# Fitting a nanobody to a Panacea domain

A glutamate stands out at this site on a Panacea domain-containing protein from Bacillales: amid a mostly helical surface, it sits on a loop just past the end of a helix. The starting nanobody meets it with CDR2, while CDR3 lies against the neighbouring helices.

Target sequence: MAYNAVNVASNIINNMHEKNLPLDHIKLQKLLYFFAVEYFKLNENFPFKQQIEKWKLGPVVRDVYNEYKFKGSSSIESPTVQFTFEDGIFKTSKIKSEELTYADEALLNEIIDKYGVLNSFRLVDITHEEDVWKEAKSKIEKREENLFYTNEDFNRIIGSTVNGE

Starting nanobody: QVQLQESGGGLVQAGGSLRLSCAASERTFRRYLMGWFRQAPGREREFLAQISPRGKSTYYAESVKDRTTISRDNAKNTVYLEMNNLNADDTGIYFCAALGGLSFLRRGRYDYWGQGTQVTVSS

Computed backbone of the complex, before any changes:
């Protein structure tokens, strides 16, 4: 069953906070993307209910963007608060973390340990070097919508690292 | 650290088949993407095949895809290479390799390499 990327974003935010690592909205998106690629490599299935889009600064999950865009360049130290209407009462609560399997939680930890310490724009550069993104660049610059990373794109990304070019 | 040991090499008749095995010493073998390479004398190491950690996805070099099969048995921590219809050009040292680390910011292709096993194809 696919995860809600907005909830996985809460897992990332909480993990980064626990490790005293700064996190902005750009890095959040890149860590989600790296998790998706590694998850796909291991499980051969896409991990999120939401699609990942090709934007100017690399891969983006739009629902996560919409939740955190108000932060601008500010550090994200906890999941954002949402308003819900339950049993006739307005409630506020932080967006819940996803219940990751043990293996997926370990994978997320590895990703954060390796990439979470890097500058946000270094992570953007990594994604810009991928042919899958480069081939979409002109459409991105024209602000075309619905430019998604596909399963074939993920296979190409994984396959290019294996070809050792 | 994973240690890889190839076996199954040796002398093979032209037109015959080879079946190589690569045993891993690491309990997390099922997390590794596994590959096979070969190196003929005086030539650069050549990619042959790879298999995803769960074994659902395979990728083959175009030159060998019609006669080559990669498979794995995660219970035995072993990856296999079968190649049919061998000819003299298939002579070389065959290496298995493992990619267990995360995919991004890599300098090389695979993290770990076996010592290799010699395959010699006679006419």
């Amino acid at each position: 069953m696919a995860y809600n990327a907005v909830n996985v974003a809460s897992n990332i935010i909480n993990n980064m906070h626990e490790k005293n690592l700064p996190l902005d909205h750009i890095k959040l998106q890149k860590l989600l993307y790296f998790f998706a690629v590694e998850y796909f490599k291991l499980n051969e299935n896409f991990p999120f209910k939401q699609q990942i889009e090709k934007w100017k600064l690399g891969p983006v999950v739009r629902d996560v963007y919409n939740e955190y865009k108000f932060k601008g360049s500010s550090s994200i130290e906890s999941p954002t608060v949402q308003f819900t209407f339950e049993d006739g009462i307005f409630k506020t609560s932080k967006i819940k973390s996803e219940e990751l399997t043990y293996a997926d939680e370990a994978l997320l930890n590895e990703i954060i340990d390796k990439y979470g310490v890097l500058n946000s724009f270094r992570l953007v550069d990594i994604t810009h070097e991928e042919d899958v993104w480069k081939e979409a660049k002109s459409k991105i610059e024209k602000r075309e919508e619905n430019l998604f990373y596909t399963n074939e794109d993920f296979n190409r990304i994984i396959g290019s690292t294996v070809n050792g070019e | 650290q994973v240690q890889l040991q190839e076996s199954g090499g040796g002398l093979v008749q032209a037109g015959g088949s080879l079946r190589l095995s690569c045993a891993a010493s690491e309990r997390t073998f099922r997390r590794y993407l596994m590959g096979w390479f070969r190196q003929a004398p005086g030539r650069e190491r050549e990619f042959l095949a790879q298999i995803s950690p769960r074994g659902k996805s395979t990728y083959y070099a175009e030159s060998v895809k019609d006669r080559t099969t990669i498979s794995r048995d995660n219970a035995k921590n072993t990856v296999y290479l079968e190649m049919n219809n061998l000819n003299a050009d298939d002579t070389g040292i065959y290496f298995c390799a493992a990619l267990g680390g995360l995919s991004f910011l890599r300098r090389g292709r695979y993290d770990y390499w076996g010592q290799g096993t010699q395959v010699t194809v006679s006419s």

Every structure and binding outcome here is computed, and none is measured. Numbering runs sequentially along each chain, without an antibody scheme. Substitutions are always in the binder, and each variant is compared with its parent, the best design so far.

## The rim of the interface

What happens when Y59S in CDR2 is combined with S103R in CDR3?

Result: The variant is predicted to bind worse. In the parent, Y59 only grazes target N163, while S103 hydrogen-bonds to target E38 and K41. The variant cannot be placed reliably on the target, and neither substitution can be blamed alone.

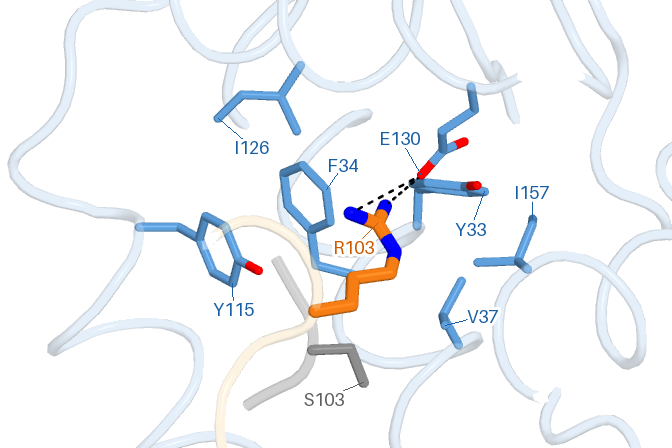
S103R, with the old side chain in gray, the new one in orange and target residues, including F34, V37 and Y115, in blue. Dashes in these pictures mark polar contacts in a single prediction; the text follows the consensus of the predictions, so the two can differ.

What if two arginines lose their charge, through R54T in CDR2 and R109Y in CDR3?

Result: A weaker binder is expected. The parent's R54 brushes target L42, N43 and E44, and its R109 forms a salt bridge with target E165. Tyrosine cannot keep that charge pairing, but with two substitutions and no dependable model, the cause stays open.

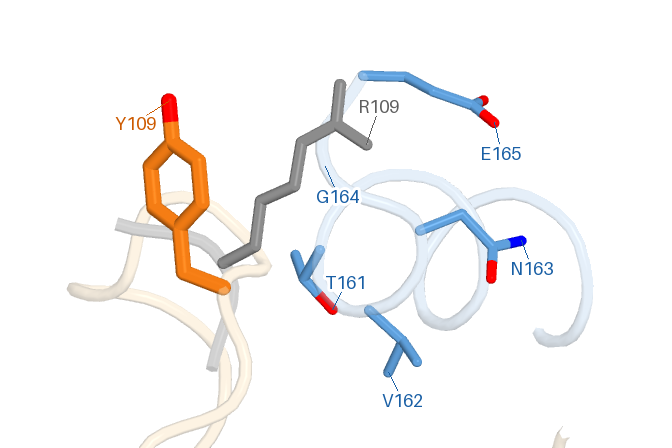
R109Y beside target V162, N163 and E165.

How does Y59E fare by itself?

Result: It is predicted to bind more weakly. An acid replaces the aromatic ring, and no convincing arrangement of the complex emerges. The tyrosine's faint contact with target N163 does not explain the loss.

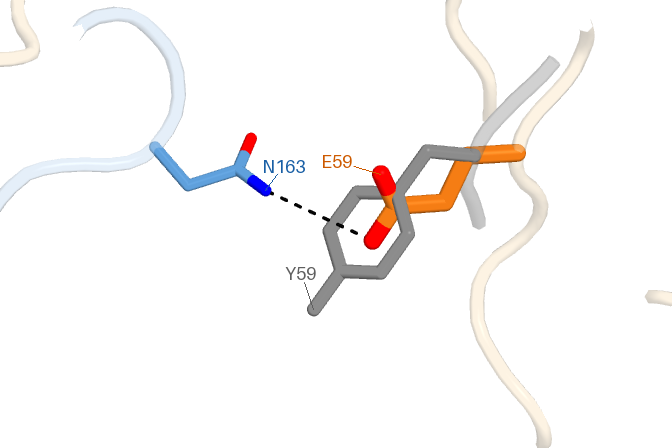
Y59E beside target N163.

And a positive charge there, Y59K, together with L33M in CDR1?

Result: This pair is also predicted to bind worse. The parent's L33 rests against target K41, and its Y59 skims target N163. Where the replacements would lie is uncertain, and their effects cannot be separated.

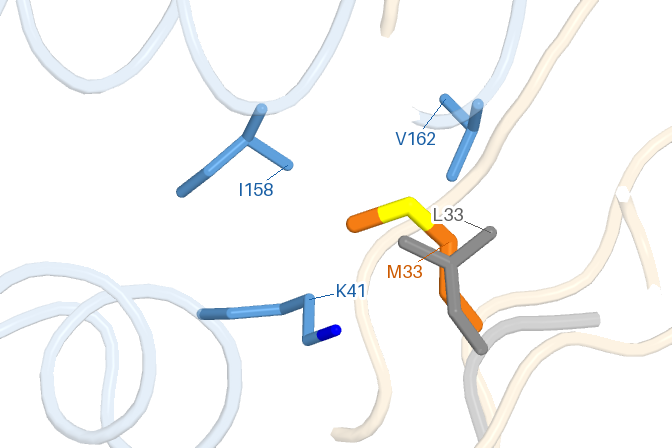
L33M with target K41, I158 and V162.

## Leucines against the helices

What does L102D do in the middle of CDR3?

Result: The variant is expected to be a weaker binder. L102 nestles among target E38, E110, I111, K114 and Y115. No reliable structure shows the aspartate's contacts, but it plausibly gives up hydrophobic packing while bringing a negative charge near the glutamates.

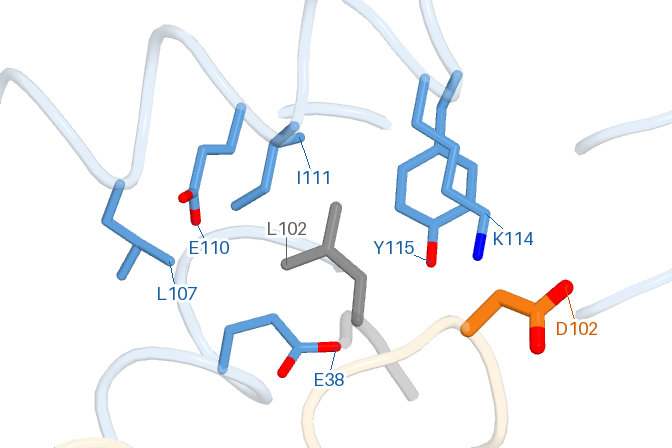
L102D laid onto the parent's pose, with target E38, E110, I111, K114 and Y115.

Suppose the CDR1 leucine becomes an aromatic residue, L33F. What follows?

Result: Binding is predicted to be worse. Leucine lies against target K41, whereas the phenylalanine variant has no trustworthy placement. Both side chains are hydrophobic, so shape may matter here.

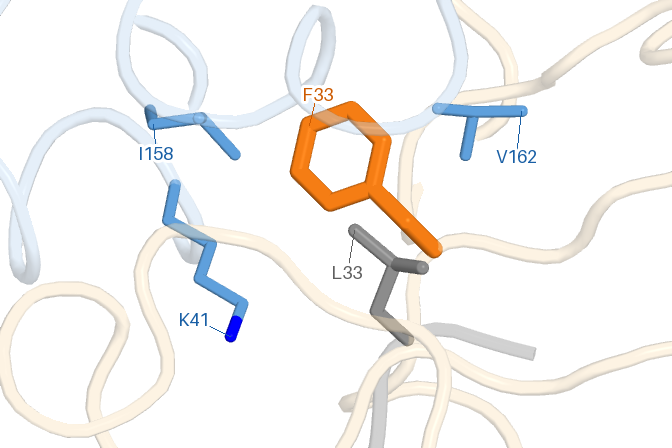
L33F with target K41, I158 and V162.

How about a neutral amide at position 102, L102Q, alongside R54T?

Result: The variant is predicted to bind more weakly, so the starting design remains the parent. Its binding geometry is unresolved. Since R54 makes only glancing contact while L102 is well packed, the polar replacement of leucine is the likelier cause, consistent with L102D but not isolated here.

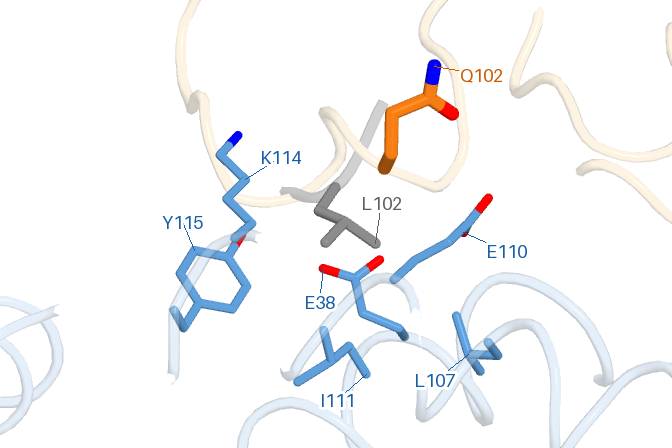
L102Q laid onto the parent's pose, with target E38, I111, K114 and Y115.

## CDR2 and its neighbours around target E44

What comes of removing a CDR2 side chain altogether, with S52G?

Result: This variant is predicted to bind better, and it becomes the parent. Serine hydrogen-bonds to target E44 and leans against it, whereas glycine hardly reaches it. In exchange, the backbone of binder G55 bonds to that glutamate, and binder Y59 settles against target R156. Glycine's small size and flexibility may let the loop seat itself more favorably.

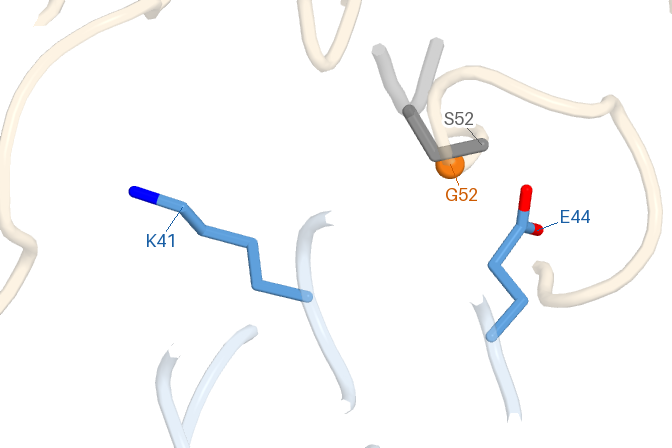
S52G with target K41 and E44.

With G52 in place, how does L33F behave?

Result: It is again expected to be a weaker binder. The ring keeps contact with target K41 and reaches I158, and new hydrogen bonds appear elsewhere. However, binder P53 and R54 lose their packing against target L42 and N43, and binder F104 loses its backbone bond to target Y115. The extra bulk may push the other loops out of position.

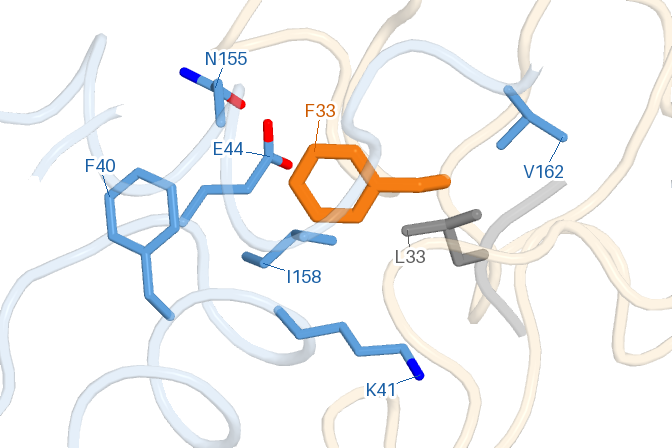
L33F with target F40, K41, E44 and I158.

What does Y59K do alone in this parent?

Result: It is predicted to bind far worse. The tyrosine now lies against target R156 and G159, and with lysine no credible complex is found. A ring can stack on arginine, whereas lysine probably loses that packing and faces a like charge.

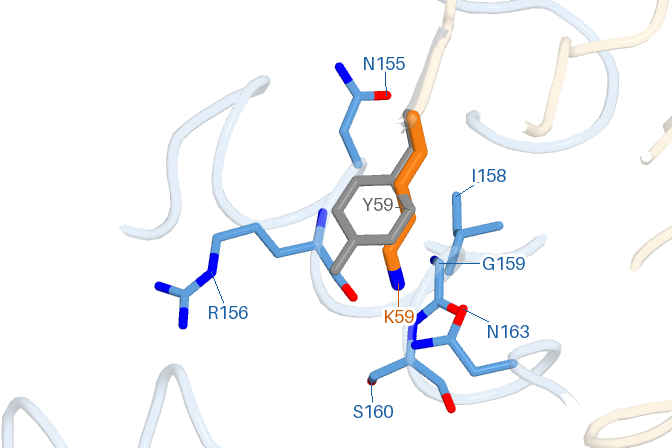
Y59K laid onto the parent's pose, with target N155, R156 and G159.

## CDR3 and the target's C-terminal helix

What if a small polar residue becomes a branched hydrophobic one, S103I?

Result: The variant is predicted to bind far more tightly, and S103I is carried forward with S52G. Serine's side-chain hydrogen bonds to target E38 and K41 disappear, but the backbone bond to E38 survives, and isoleucine fits against target I158, T161 and V162. Elsewhere, the backbone of binder T58 gains a bond to target N155, while binder R54 loses one to target N43. Burying nonpolar surface apparently outweighs the lost bonds.

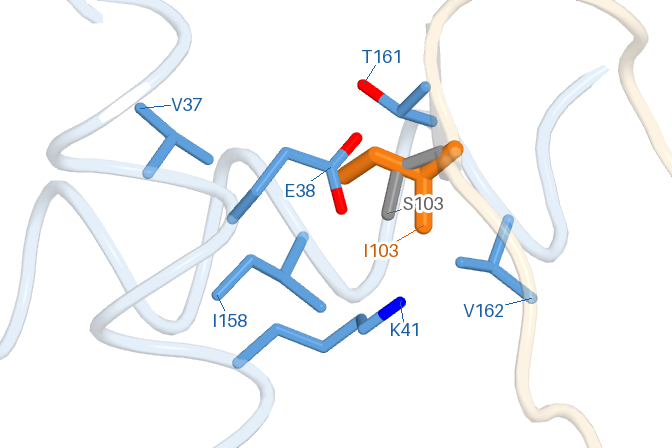
S103I with target E38, K41, I158, T161 and V162.

What is the effect of deleting a hydroxyl group, with Y110F?

Result: Weaker binding is predicted. The ring still rests on target V162 but cannot hydrogen-bond to N163. Binder Q50 also loses its bond to target N163, and bonds from binder K56 and G108 go too. The hydroxyl may help hold the surrounding polar contacts in place.

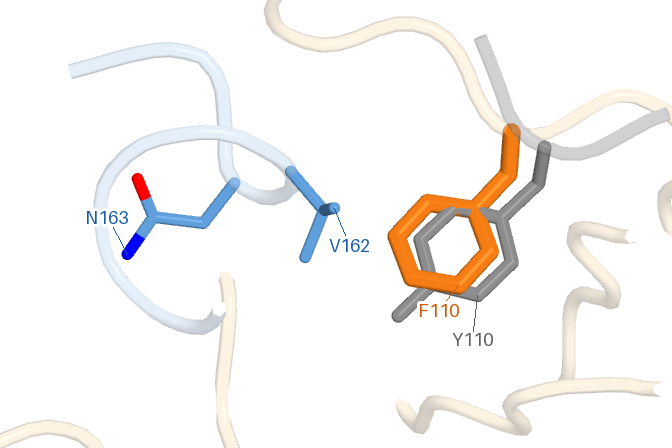
Y110F with target V162 and N163.

How do two conservative substitutions, K56R and I103L, fare together?

Result: They are predicted to make the nanobody bind worse. Leucine keeps the same partners as isoleucine. Arginine stays against target E44, with its side-chain bond moving from the backbone of E44 to that of N43. Binder R54 gains contacts, but binder Y110 loses its bond to target N163. That loss may matter, though it cannot be assigned to either substitution.

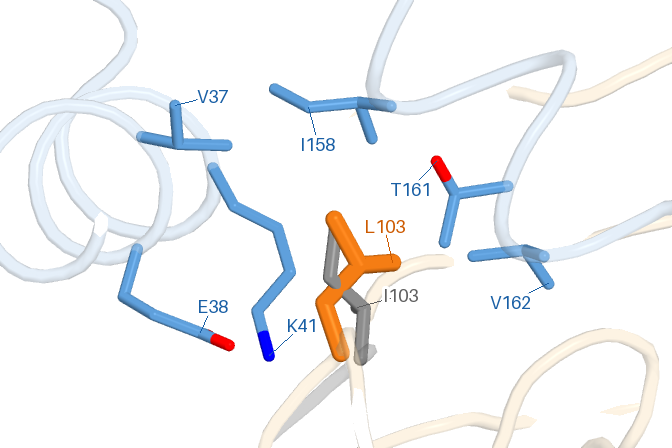
I103L with target E38, I158, T161 and V162.

## The CDR2 tip and the flanks of CDR3

What happens when R54N shortens a side chain at the tip of CDR2?

Result: Predicted binding is about the same, and the parent stays. Arginine's packing and hydrogen bond at target N43 vanish, while the binder's backbone bond to target E44 remains. Those arginine contacts seem to add little on balance.

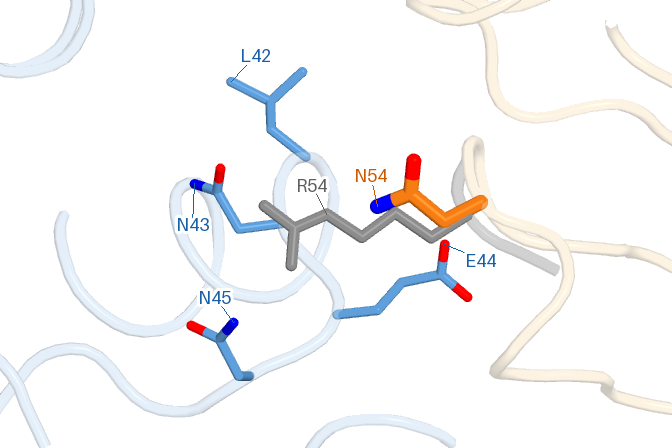
R54N with target L42, N43 and E44.

And an aromatic ring two positions along, K56Y?

Result: The variant is expected to bind about as well as the parent, and is not kept. Tyrosine lacks lysine's bond to the backbone of target E44, but it still lies against that residue and bonds to it through its own backbone. Here too, the main chain appears to matter more than the side chain.

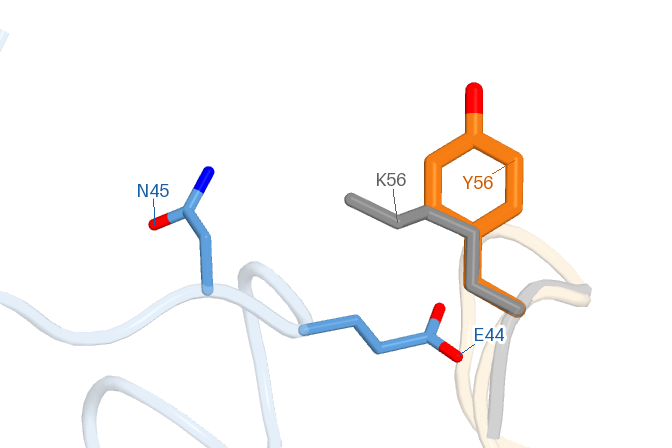
K56Y with target E44 and N45.

What about L99G paired with I103L, both in CDR3?

Result: A far weaker binder is expected. L99 covers target V162, while glycine makes no lasting contact. L103 keeps target E38 and I158 but trades T161 and V162 for K41, and binder F47 and Q50 lose contacts with target N163. Uncovering this end of the helix is a plausible cause, although L99G is never tested alone.

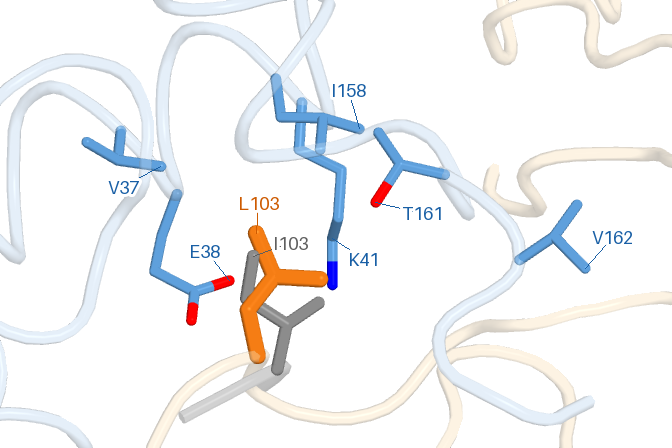
I103L with target E38, K41, I158, T161 and V162.

What follows from combining R54H in CDR2 with G108S in CDR3?

Result: The pair is predicted to bind more tightly, and both substitutions join the parent. Histidine lies against target N43 and E44, bonds to the backbone of target L42 instead of N43, and keeps its own backbone bond to E44. S108 has no persistent contact, giving up glycine's backbone bond with target V162, but binder R109 now rests on target N163. Binder K56 and S57 lose some contact with target E44. With changes in both loops, neither substitution earns sole credit.

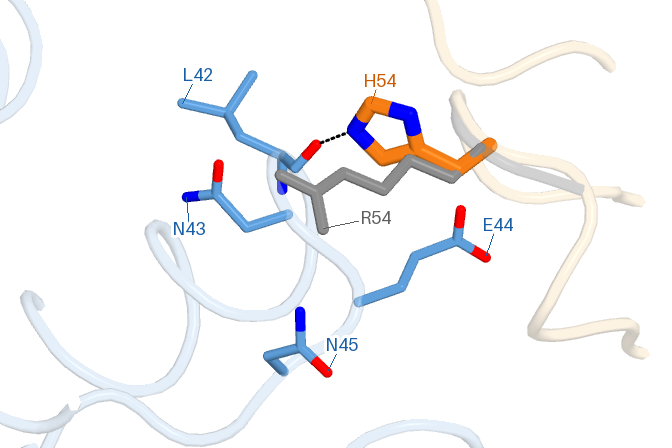
R54H with target L42, N43 and E44.

What if a long, charged side chain replaces a CDR3 ring, with Y110R?

Result: The variant is predicted to bind far more weakly and is set aside. Tyrosine covers target V162 and bonds to N163, whereas arginine finds no stable partner. Binder Q50 and T58 lose their bonds to target N163 and N155, despite some new CDR2 packing. Alongside Y110F, this suggests that both ring and hydroxyl contribute.

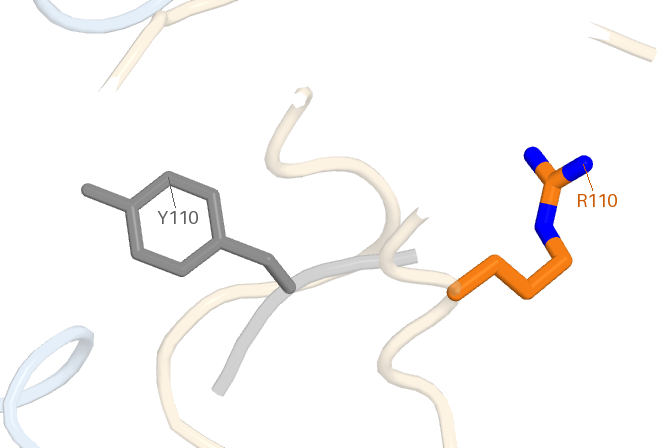
Y110R, with the parent laid onto the variant's pose.

## The whole interface

The best design carries S52G, R54H, S103I and G108S. It is predicted to bind far better than the starting nanobody, and its interface is modelled with confidence.

Final nanobody: QVQLQESGGGLVQAGGSLRLSCAASERTFRRYLMGWFRQAPGREREFLAQIGPHGKSTYYAESVKDRTTISRDNAKNTVYLEMNNLNADDTGIYFCAALGGLIFLRRSRYDYWGQGTQVTVSS

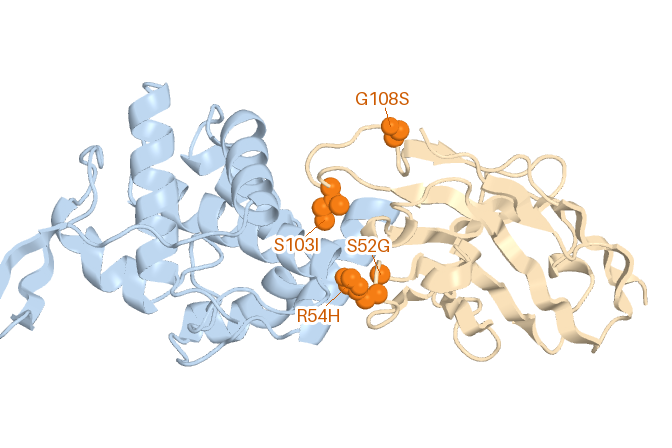
The final complex, with the target in pale blue, the binder in pale orange and the side chains that differ from the start as orange spheres.

What, then, does this target want from a binder? The predictions favor a hydrophobic CDR3 spread across its helices. Leucine at 102 fits against target I111 and Y115, and isoleucine at 103 reaches target I158, T161 and V162. Binder F104 and L105, never varied, cover the patch around target Y115 and I126. Binder L99 and Y110 both rest on target V162, with the tyrosine hydroxyl bonding to target N163.

In CDR2, the predictions favor a loop that holds target E44 largely through backbone hydrogen bonds, with glycine at 52, and a tyrosine at 59 against target R156. Positions 54 and 56 tolerate some change, and histidine at 54 is favored in combination with serine at 108. In CDR1, leucine at 33 suits target K41.

The predictions argue against charge at binder position 59, an acid at 102, phenylalanine at 33, and loss of the ring or hydroxyl at 110. Glycine at 99, glutamine at 102, and arginine or leucine at 103 also call for caution, although each appears only alongside another substitution.